The binder covers a surface of the chemotaxis protein CheW, from an Oscillospiraceae bacterium, that runs from the N-terminal helix through the following loop and onto a group of strands, where greasy and charged side chains lie close together. Nothing here has been tested at the bench: every structure and every effect on binding comes from a model.

Target sequence: MEENTTQAILQASDDLSNRFLTFGIDGAVYGISLTNVLEIIGIQDITAVPNVPQHIKGLINLRGKVVPVIDTRLKMGKEERDYDSLTCIIVIDIQDMHIGLIVDRVEEVISIDLEHAAVPPKAGMEDKQFLSSVVERDNHTVLNIDLEKFMADDLRQY

Starting binder, an 86-residue miniprotein: GVVPAPVTRDELRRILEEKARRYPRYRELLDALDAGAAEPTTSIRGRDEAGRLVRDIFLARRVERGGEVVYRRSIVQVPLSERRSQ

In silico complex, binder last:
Amino acid sequence: MEENTTQAILQASDDLSNRFLTFGIDGAVYGISLTNVLEIIGIQDITAVPNVPQHIKGLINLRGKVVPVIDTRLKMGKEERDYDSLTCIIVIDIQDMHIGLIVDRVEEVISIDLEHAAVPPKAGMEDKQFLSSVVERDNHTVLNIDLEKFMADDLRQY
Amino acid sequence: GVVPAPVTRDELRRILEEKARRYPRYRELLDALDAGAAEPTTSIRGRDEAGRLVRDIFLARRVERGGEVVYRRSIVQVPLSERRSQ
């Protein structure tokens, strides 16, 4: 119980709801809440699993734990590409499941004023219903992902 | 984008020791690190609310619940060192 109480106080001081990890997919920049991010690792060997949707690339071993990894390009309906030295796996925690998201590259952590973030327009973004907000930064737009919506189909199967 | 750089246990200890002097709430993390119940996993560059460069340092803390070992993630934010610009 001490850890829960102390971690709640520490998590309040580390309230991450306004902090987002940004990453690249196919030339666009996306963000996910840092509250869901456990760690970020480079691409590593993935053990293929038969009879799963194409975007589920297989499994990795992370400190003795088996973690399924998905190709974020394929989950978004984009073309698959070969992985390279910039490719990262973002390990997330969602609904008590650990899942790796393969992304083209990781950018940085940013702070977003969610009270003033734009709500994605439905027109012109029908294929991006998983977005929670859109934020303009310098020379580009950050497309923030609602992980619950984005992962809904995958979470039902696990 | 680059694979985030690791943080050594010694570097993290120095950071937590300094923070705990000013903010006693970090004592719990420092104690966990010293007991071998926590370790750094990842650090990544970021920006704080004022736009200043920082590192977000991720820690995995081992916790036993009901005879099962689980890991909790904590994050410690520190100013980004400018020792190397690339």

Trial 1 changes R to H at position 61, and the predicted outcome, against the starting design, is a gain. The arginine, on the binder's second strand, has no lasting contact, whereas the histidine rests against I9 of the target's N-terminal helix. A compact ring probably suits that hydrophobic neighbour better than a long, charged chain. Binder Y71 also gains contact with target R63. This variant becomes the working design.

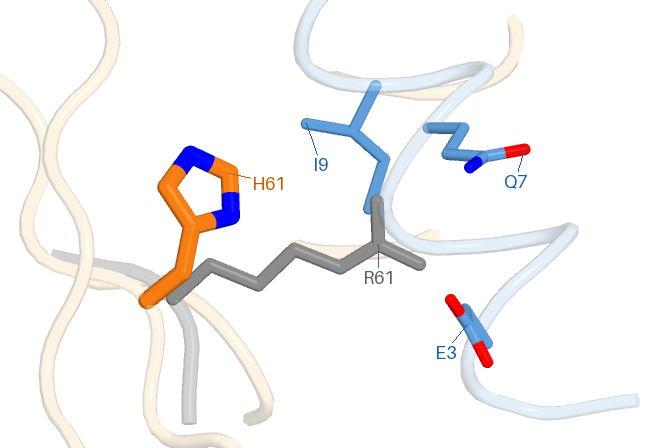
R to H at position 61 near target E3, Q7 and I9, with the old side chain gray, the new one orange and target residues blue. Dashes in these pictures mark polar contacts in a single prediction; some don't hold up in repeat predictions, and the text doesn't count them.

Trial 2, with R to P at position 25 and D to I at position 56, is one to drop: it is predicted to bind far worse. R25, on the binder's second helix, lies against target A12 and forms a salt bridge with D14, while D56 on the second strand pairs with target R19. Both charge pairs are removed and no reliable pose emerges, so the blame cannot be divided.

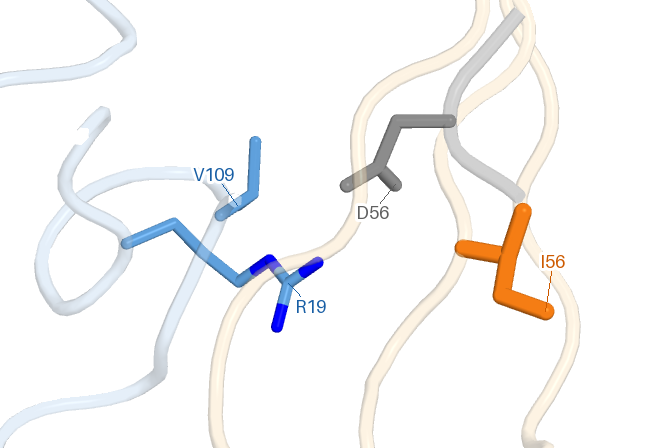
D to I at position 56 near target R19 and V109, with the variant laid onto the earlier design's pose.

Trial 3 changes G to Q at position 1, V to Y at 3, T to P at 42 and I to T at 75. Predicted binding is far weaker than for the working design, and the variant cannot be placed with confidence. Binder G1 and V3 make little contact, but T42 hydrogen-bonds to the backbone of target I40, and I75 covers target L16 and L34. Proline in a strand and polar threonine on a greasy patch are both plausible culprits.

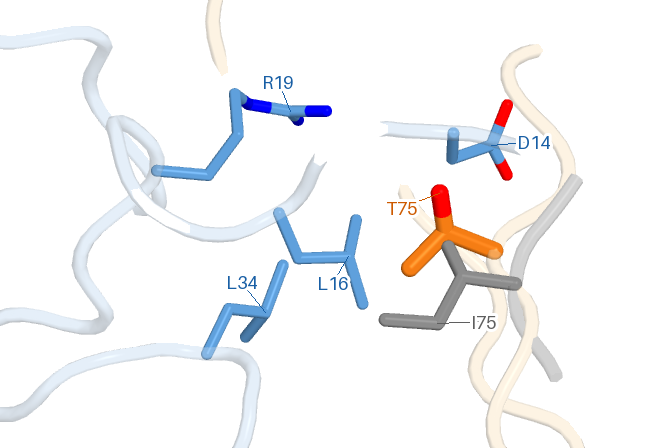
I to T at position 75, with target D14, L16, R19 and L34.

Trial 4 changes I to V at position 44, and the computed outcome is a wash. On the binder's first strand, isoleucine touches target V109; valine keeps that contact and also meets E108. Both are branched hydrophobes that favor strands, and the extra carbon seems dispensable. The working design keeps isoleucine.

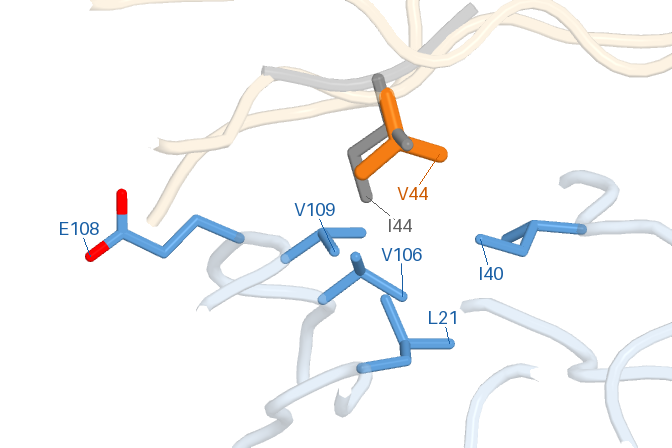
I to V at position 44, with target L21, I40, V106, E108 and V109.

Trial 5 combines P to L at position 4, E to Q at 39, I to V at 44 and Q to E at 77. It is a keeper, predicted to bind better. L4, in the binder's N-terminal loop, reaches target I40, which the proline was not holding. On the third strand, Q77 only grazes the target, but E77 forms a salt bridge with R19 and a backbone hydrogen bond to D14. Binder positions 39 and 44 keep their contacts. The added hydrophobic contact and charge pair are likely contributors, though neither is isolated. All four changes carry forward.

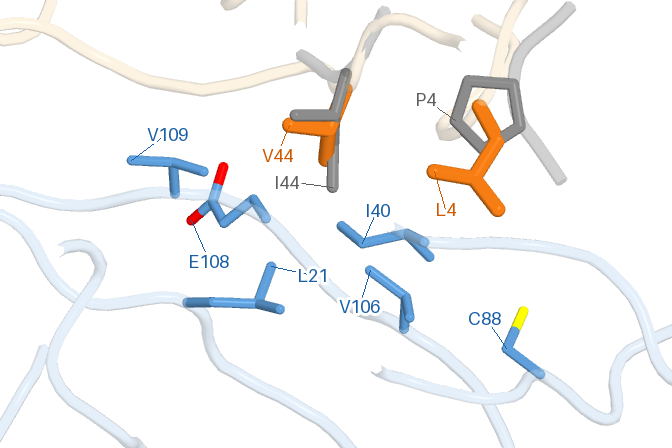
I to V at position 44 and P to L at 4, with target L21, I40, C88, V106, E108 and V109.

Trial 6 makes R to P at position 25 alone, and modelled binding is weaker than for the working design. Arginine's salt bridge with target D14 disappears, and proline merely brushes I9 and A12. The lost charge pair probably matters, and proline, lacking a backbone NH, may also disturb the helix.

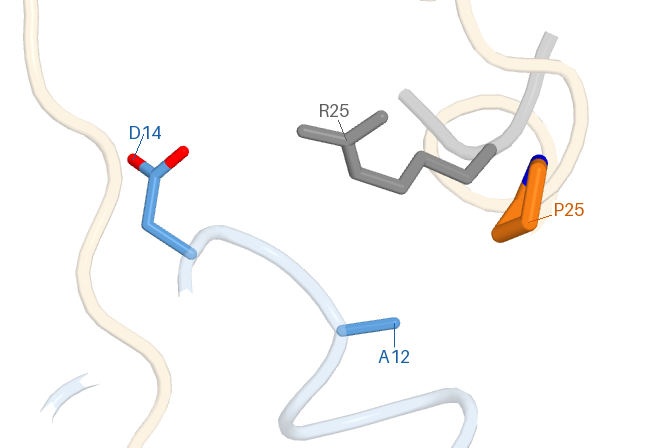
R to P at position 25, with target A12 and D14.

Trial 7 changes R to K at position 47 and D to I at 48. The predicted outcome is a large loss, with no trustworthy pose. R47, on the binder's first strand, pairs with target E108 and makes backbone hydrogen bonds involving R19 and V109; D48 hardly meets the target. Lysine keeps the charge without arginine's broad hydrogen-bonding head, but the new isoleucine could also be responsible.

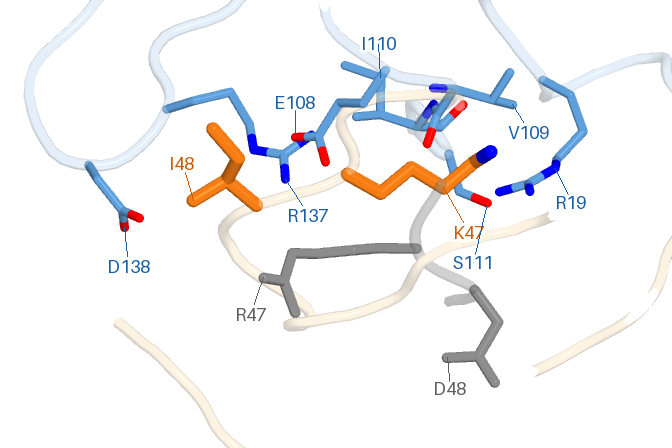
R to K at position 47 and D to I at 48, laid onto the earlier design's pose near target R19, E108, V109, I110 and S111.

Trial 8, with A to S at position 32 and F to Y at 58, is set aside as predicted to bind far worse. Binder A32 nestles against target I9, which serine scarcely reaches. F58, on the second strand, spans target L34, V37, L38 and I40, while tyrosine retains only V37 and L38. Binder R45 also loses its backbone hydrogen bond with target V109. Each change adds a hydroxyl at a hydrophobic contact, where shedding water is probably costly.

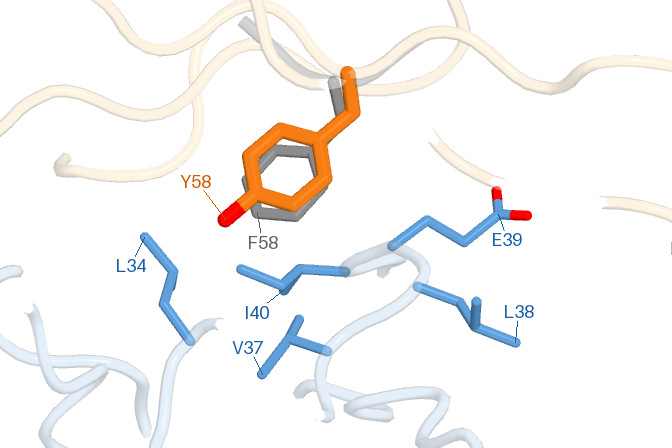
F to Y at position 58, with target L34, V37, L38, E39 and I40.

Trial 9 changes Y to R at position 26, and computed binding falls far below that of the working design. The tyrosine, on the second helix, hydrogen-bonds to target D14. Arginine might seem a natural partner for aspartate, yet it finds no stable contact, the binder shifts, and neighbouring R25 loses its own bridge to D14. The tyrosine's shape and reach appear to matter more than added charge.

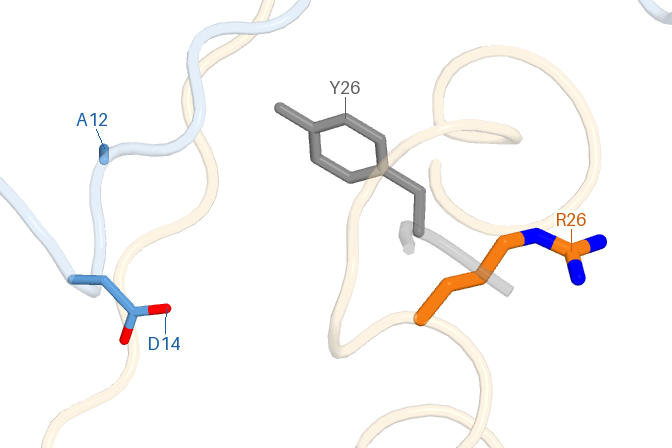
Y to R at position 26, with target A12 and D14.

Trial 10 changes L to H at position 4, Y to T at 26, L to I at 29 and A to M at 32. The predicted result is a large loss. H4 extends its contact from target I40 to C88 and V106, but the binder's second helix lets go of its partners. T26 meets target L10 instead of bonding to D14, I29 leaves A12, and M32 leaves I9. The pose moves and R25 again loses D14, suggesting that this helix face needs a close fit.

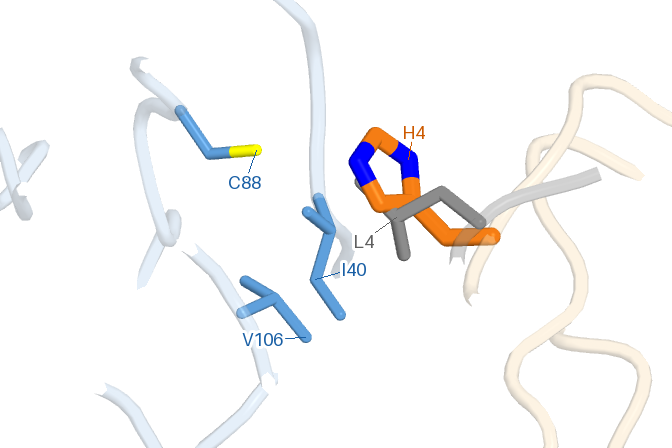
L to H at position 4, with target I40, C88 and V106.

Trial 11 brings T to L at position 42, V to Y at 44, I to L at 57 and R to L at 73. It is dropped, with far worse predicted binding and no dependable pose. Binder T42 and V44 touch target I40 and V109, while I57 has no regular partner. R73, on the third strand, lies along target L38 and hydrogen-bonds to the backbone of L34 and T35. Leucine cannot supply those bonds, though crowding by tyrosine at 44 is another possible cause.

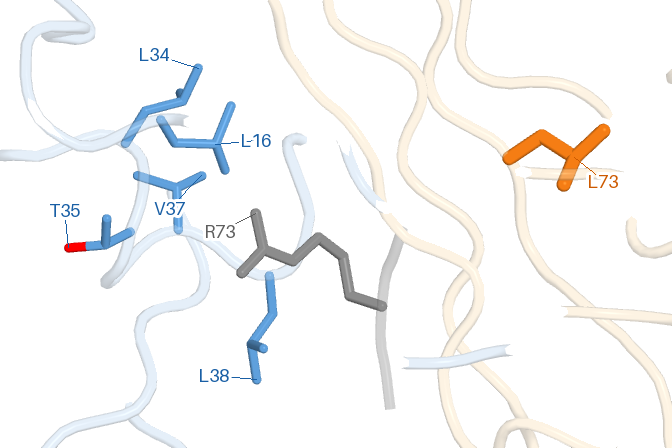
R to L at position 73, laid onto the earlier design's pose near target L16, L34, T35, V37 and L38.

Trial 12 changes R to E at position 25, E to R at 28, D to F at 56 and R to Y at 73. Predicted binding is far weaker, and the model settles on no clear pose. The changes remove the salt bridges to target D14 and R19, replace the glutamate lying against A8 and I9, and take away R73's hydrogen bonds. Glutamate at 25 could also repel D14, but no single cause can be picked out.

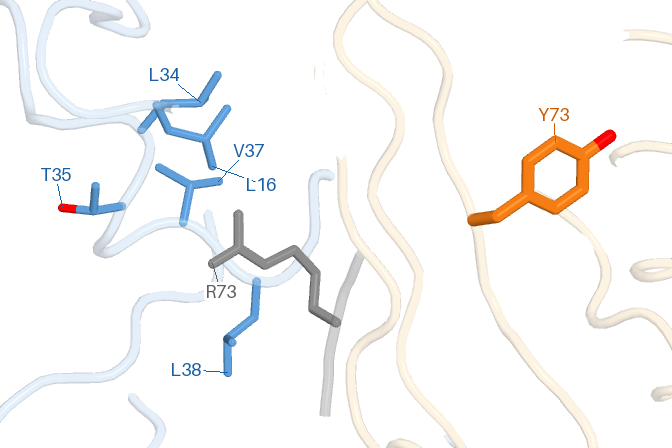
R to Y at position 73, laid onto the earlier design's pose near target L16, L34, T35, V37 and L38.

Trial 13 changes V to N at position 76, and the modelled outcome is a loss. Both side chains only skim the target around D14, so their contacts explain little. The binder shifts, however, and R25 loses its bridge to D14. Asparagine favors strands less than valine does and may unsettle the third strand.

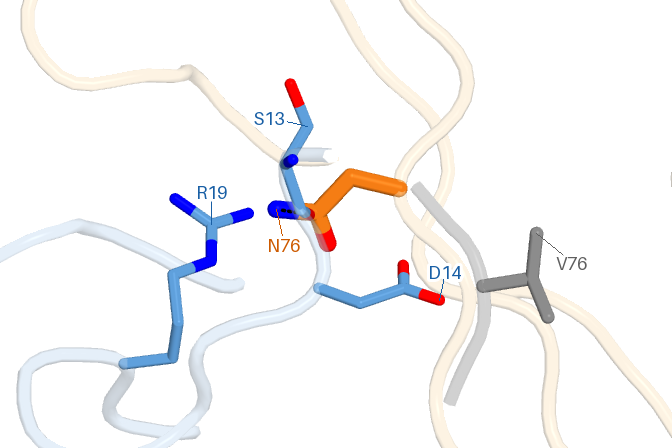
V to N at position 76 near target S13, D14 and R19, with the old binder laid onto the new pose.

Trial 14, with R to H at position 45 and I to E at 75, is rejected: predicted binding is far worse, with no convincing pose. Binder R45 pairs backbone to backbone with target V109, as histidine could in principle. I75 pairs likewise with D14 and covers L16 and L34. Burying a carboxylate against those leucines is the likelier problem, though it is not tested alone.

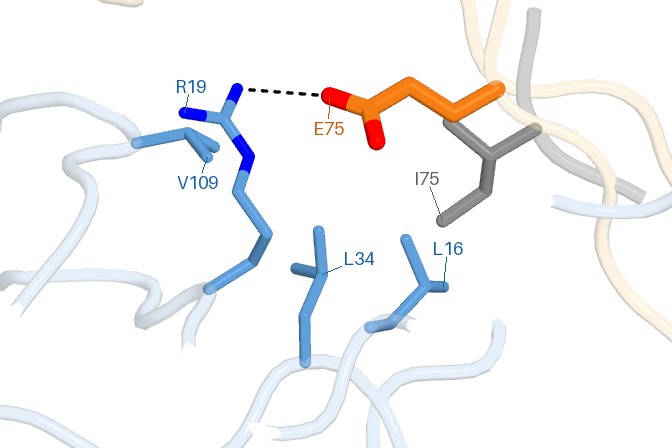
I to E at position 75, with target L16, R19, L34 and V109.

Trial 15 changes V to L at position 63 and R to F at 73. Computed binding is far below that of the working design, and the placement is again uncertain. Binder V63 touches target T6, where leucine adds bulk. Phenylalanine could lie against L38 but cannot reproduce arginine's hydrogen bonds. Every replacement of R73 so far fares badly, although always alongside other changes.

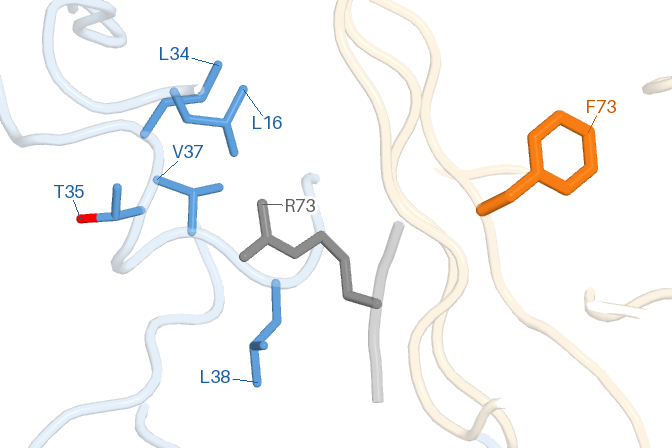
R to F at position 73, laid onto the earlier design's pose near target L16, L34, T35, V37 and L38.

Trial 16 changes A to D at position 50 and D to I at 56, and the predicted outcome is a gain. Position 50, in a binder loop, stays clear of the target. At 56, the salt bridge with target R19 gives way to hydrophobic contact with L16, L34 and V109. Filling that patch probably outweighs the lost bridge, especially now that binder E77 offers R19 a partner. Trial 2 has the same isoleucine, but with proline at 25 and without E77, which may explain the difference. Both changes enter the working design.

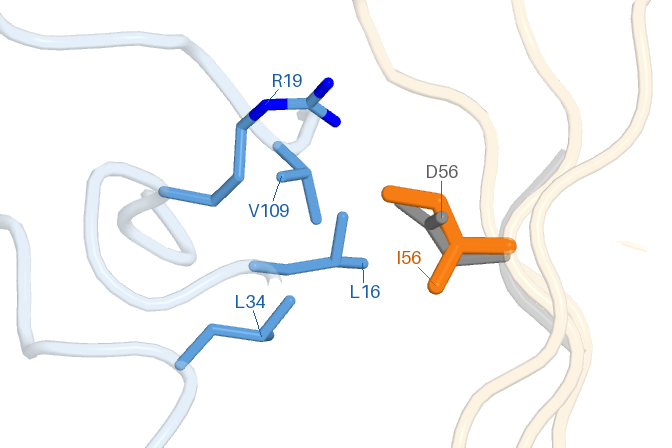
D to I at position 56, with target L16, R19, L34 and V109.

Trial 17, I to L at position 75, is one to drop, as it is predicted to bind worse. Leucine still touches target L16 and L34, but the backbone hydrogen bonds with S13 and D14 vanish, and binder R25 and Y26 both lose D14. Isoleucine's branching near the backbone may hold the strand in the shape that this network needs.

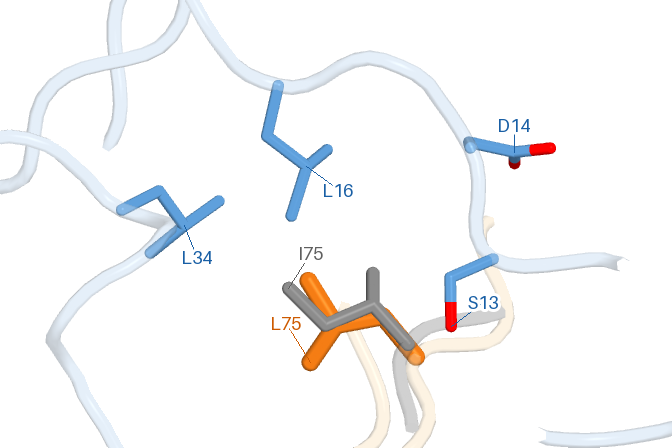
I to L at position 75, with target S13, D14, L16 and L34.

The best design overall is the one from trial 16, which carries the changes from trials 1, 5 and 16. It has a confidently modelled interface and is predicted to bind far better than the starting design.

Final sequence: GVVLAPVTRDELRRILEEKARRYPRYRELLDALDAGAAQPTTSVRGRDEDGRLVRIIFLAHRVERGGEVVYRRSIVEVPLSERRSQ

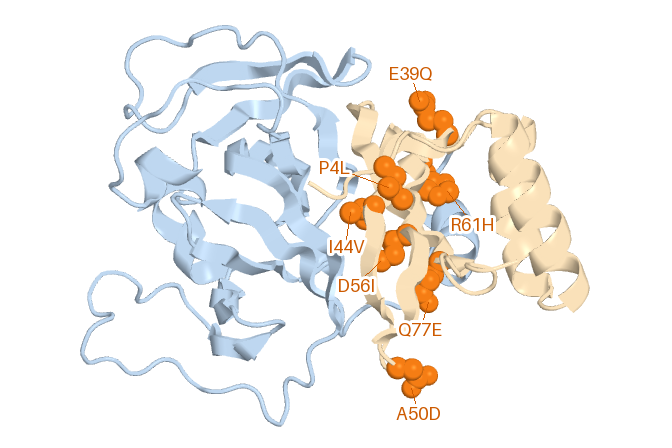
The final complex, with the target pale blue, the binder pale orange and side chains that differ from the start as orange spheres.

The predictions favor a binder that covers the target's L16, L34, V37, L38 and V109 with well-fitting hydrophobes: isoleucine at binder positions 56 and 75, phenylalanine at 58, and valine or isoleucine at 44. Against the target's N-terminal helix, they favor histidine at 61 and the close fit of L29 and A32.

Polar contacts surround this core. Target D14 is best served by arginine at 25 and tyrosine at 26, and R19 by a nearby acid such as E77. Binder R45 and R47 pair with target E108 and bond to the backbone of V109, while R73 holds the target's backbone around L34. The designs that fare poorly put polar groups on the hydrophobic patch, introduce proline into a contacting helix or strand, replace R47 or R73, or loosen the hold on D14, though several of these warnings rest on combined changes.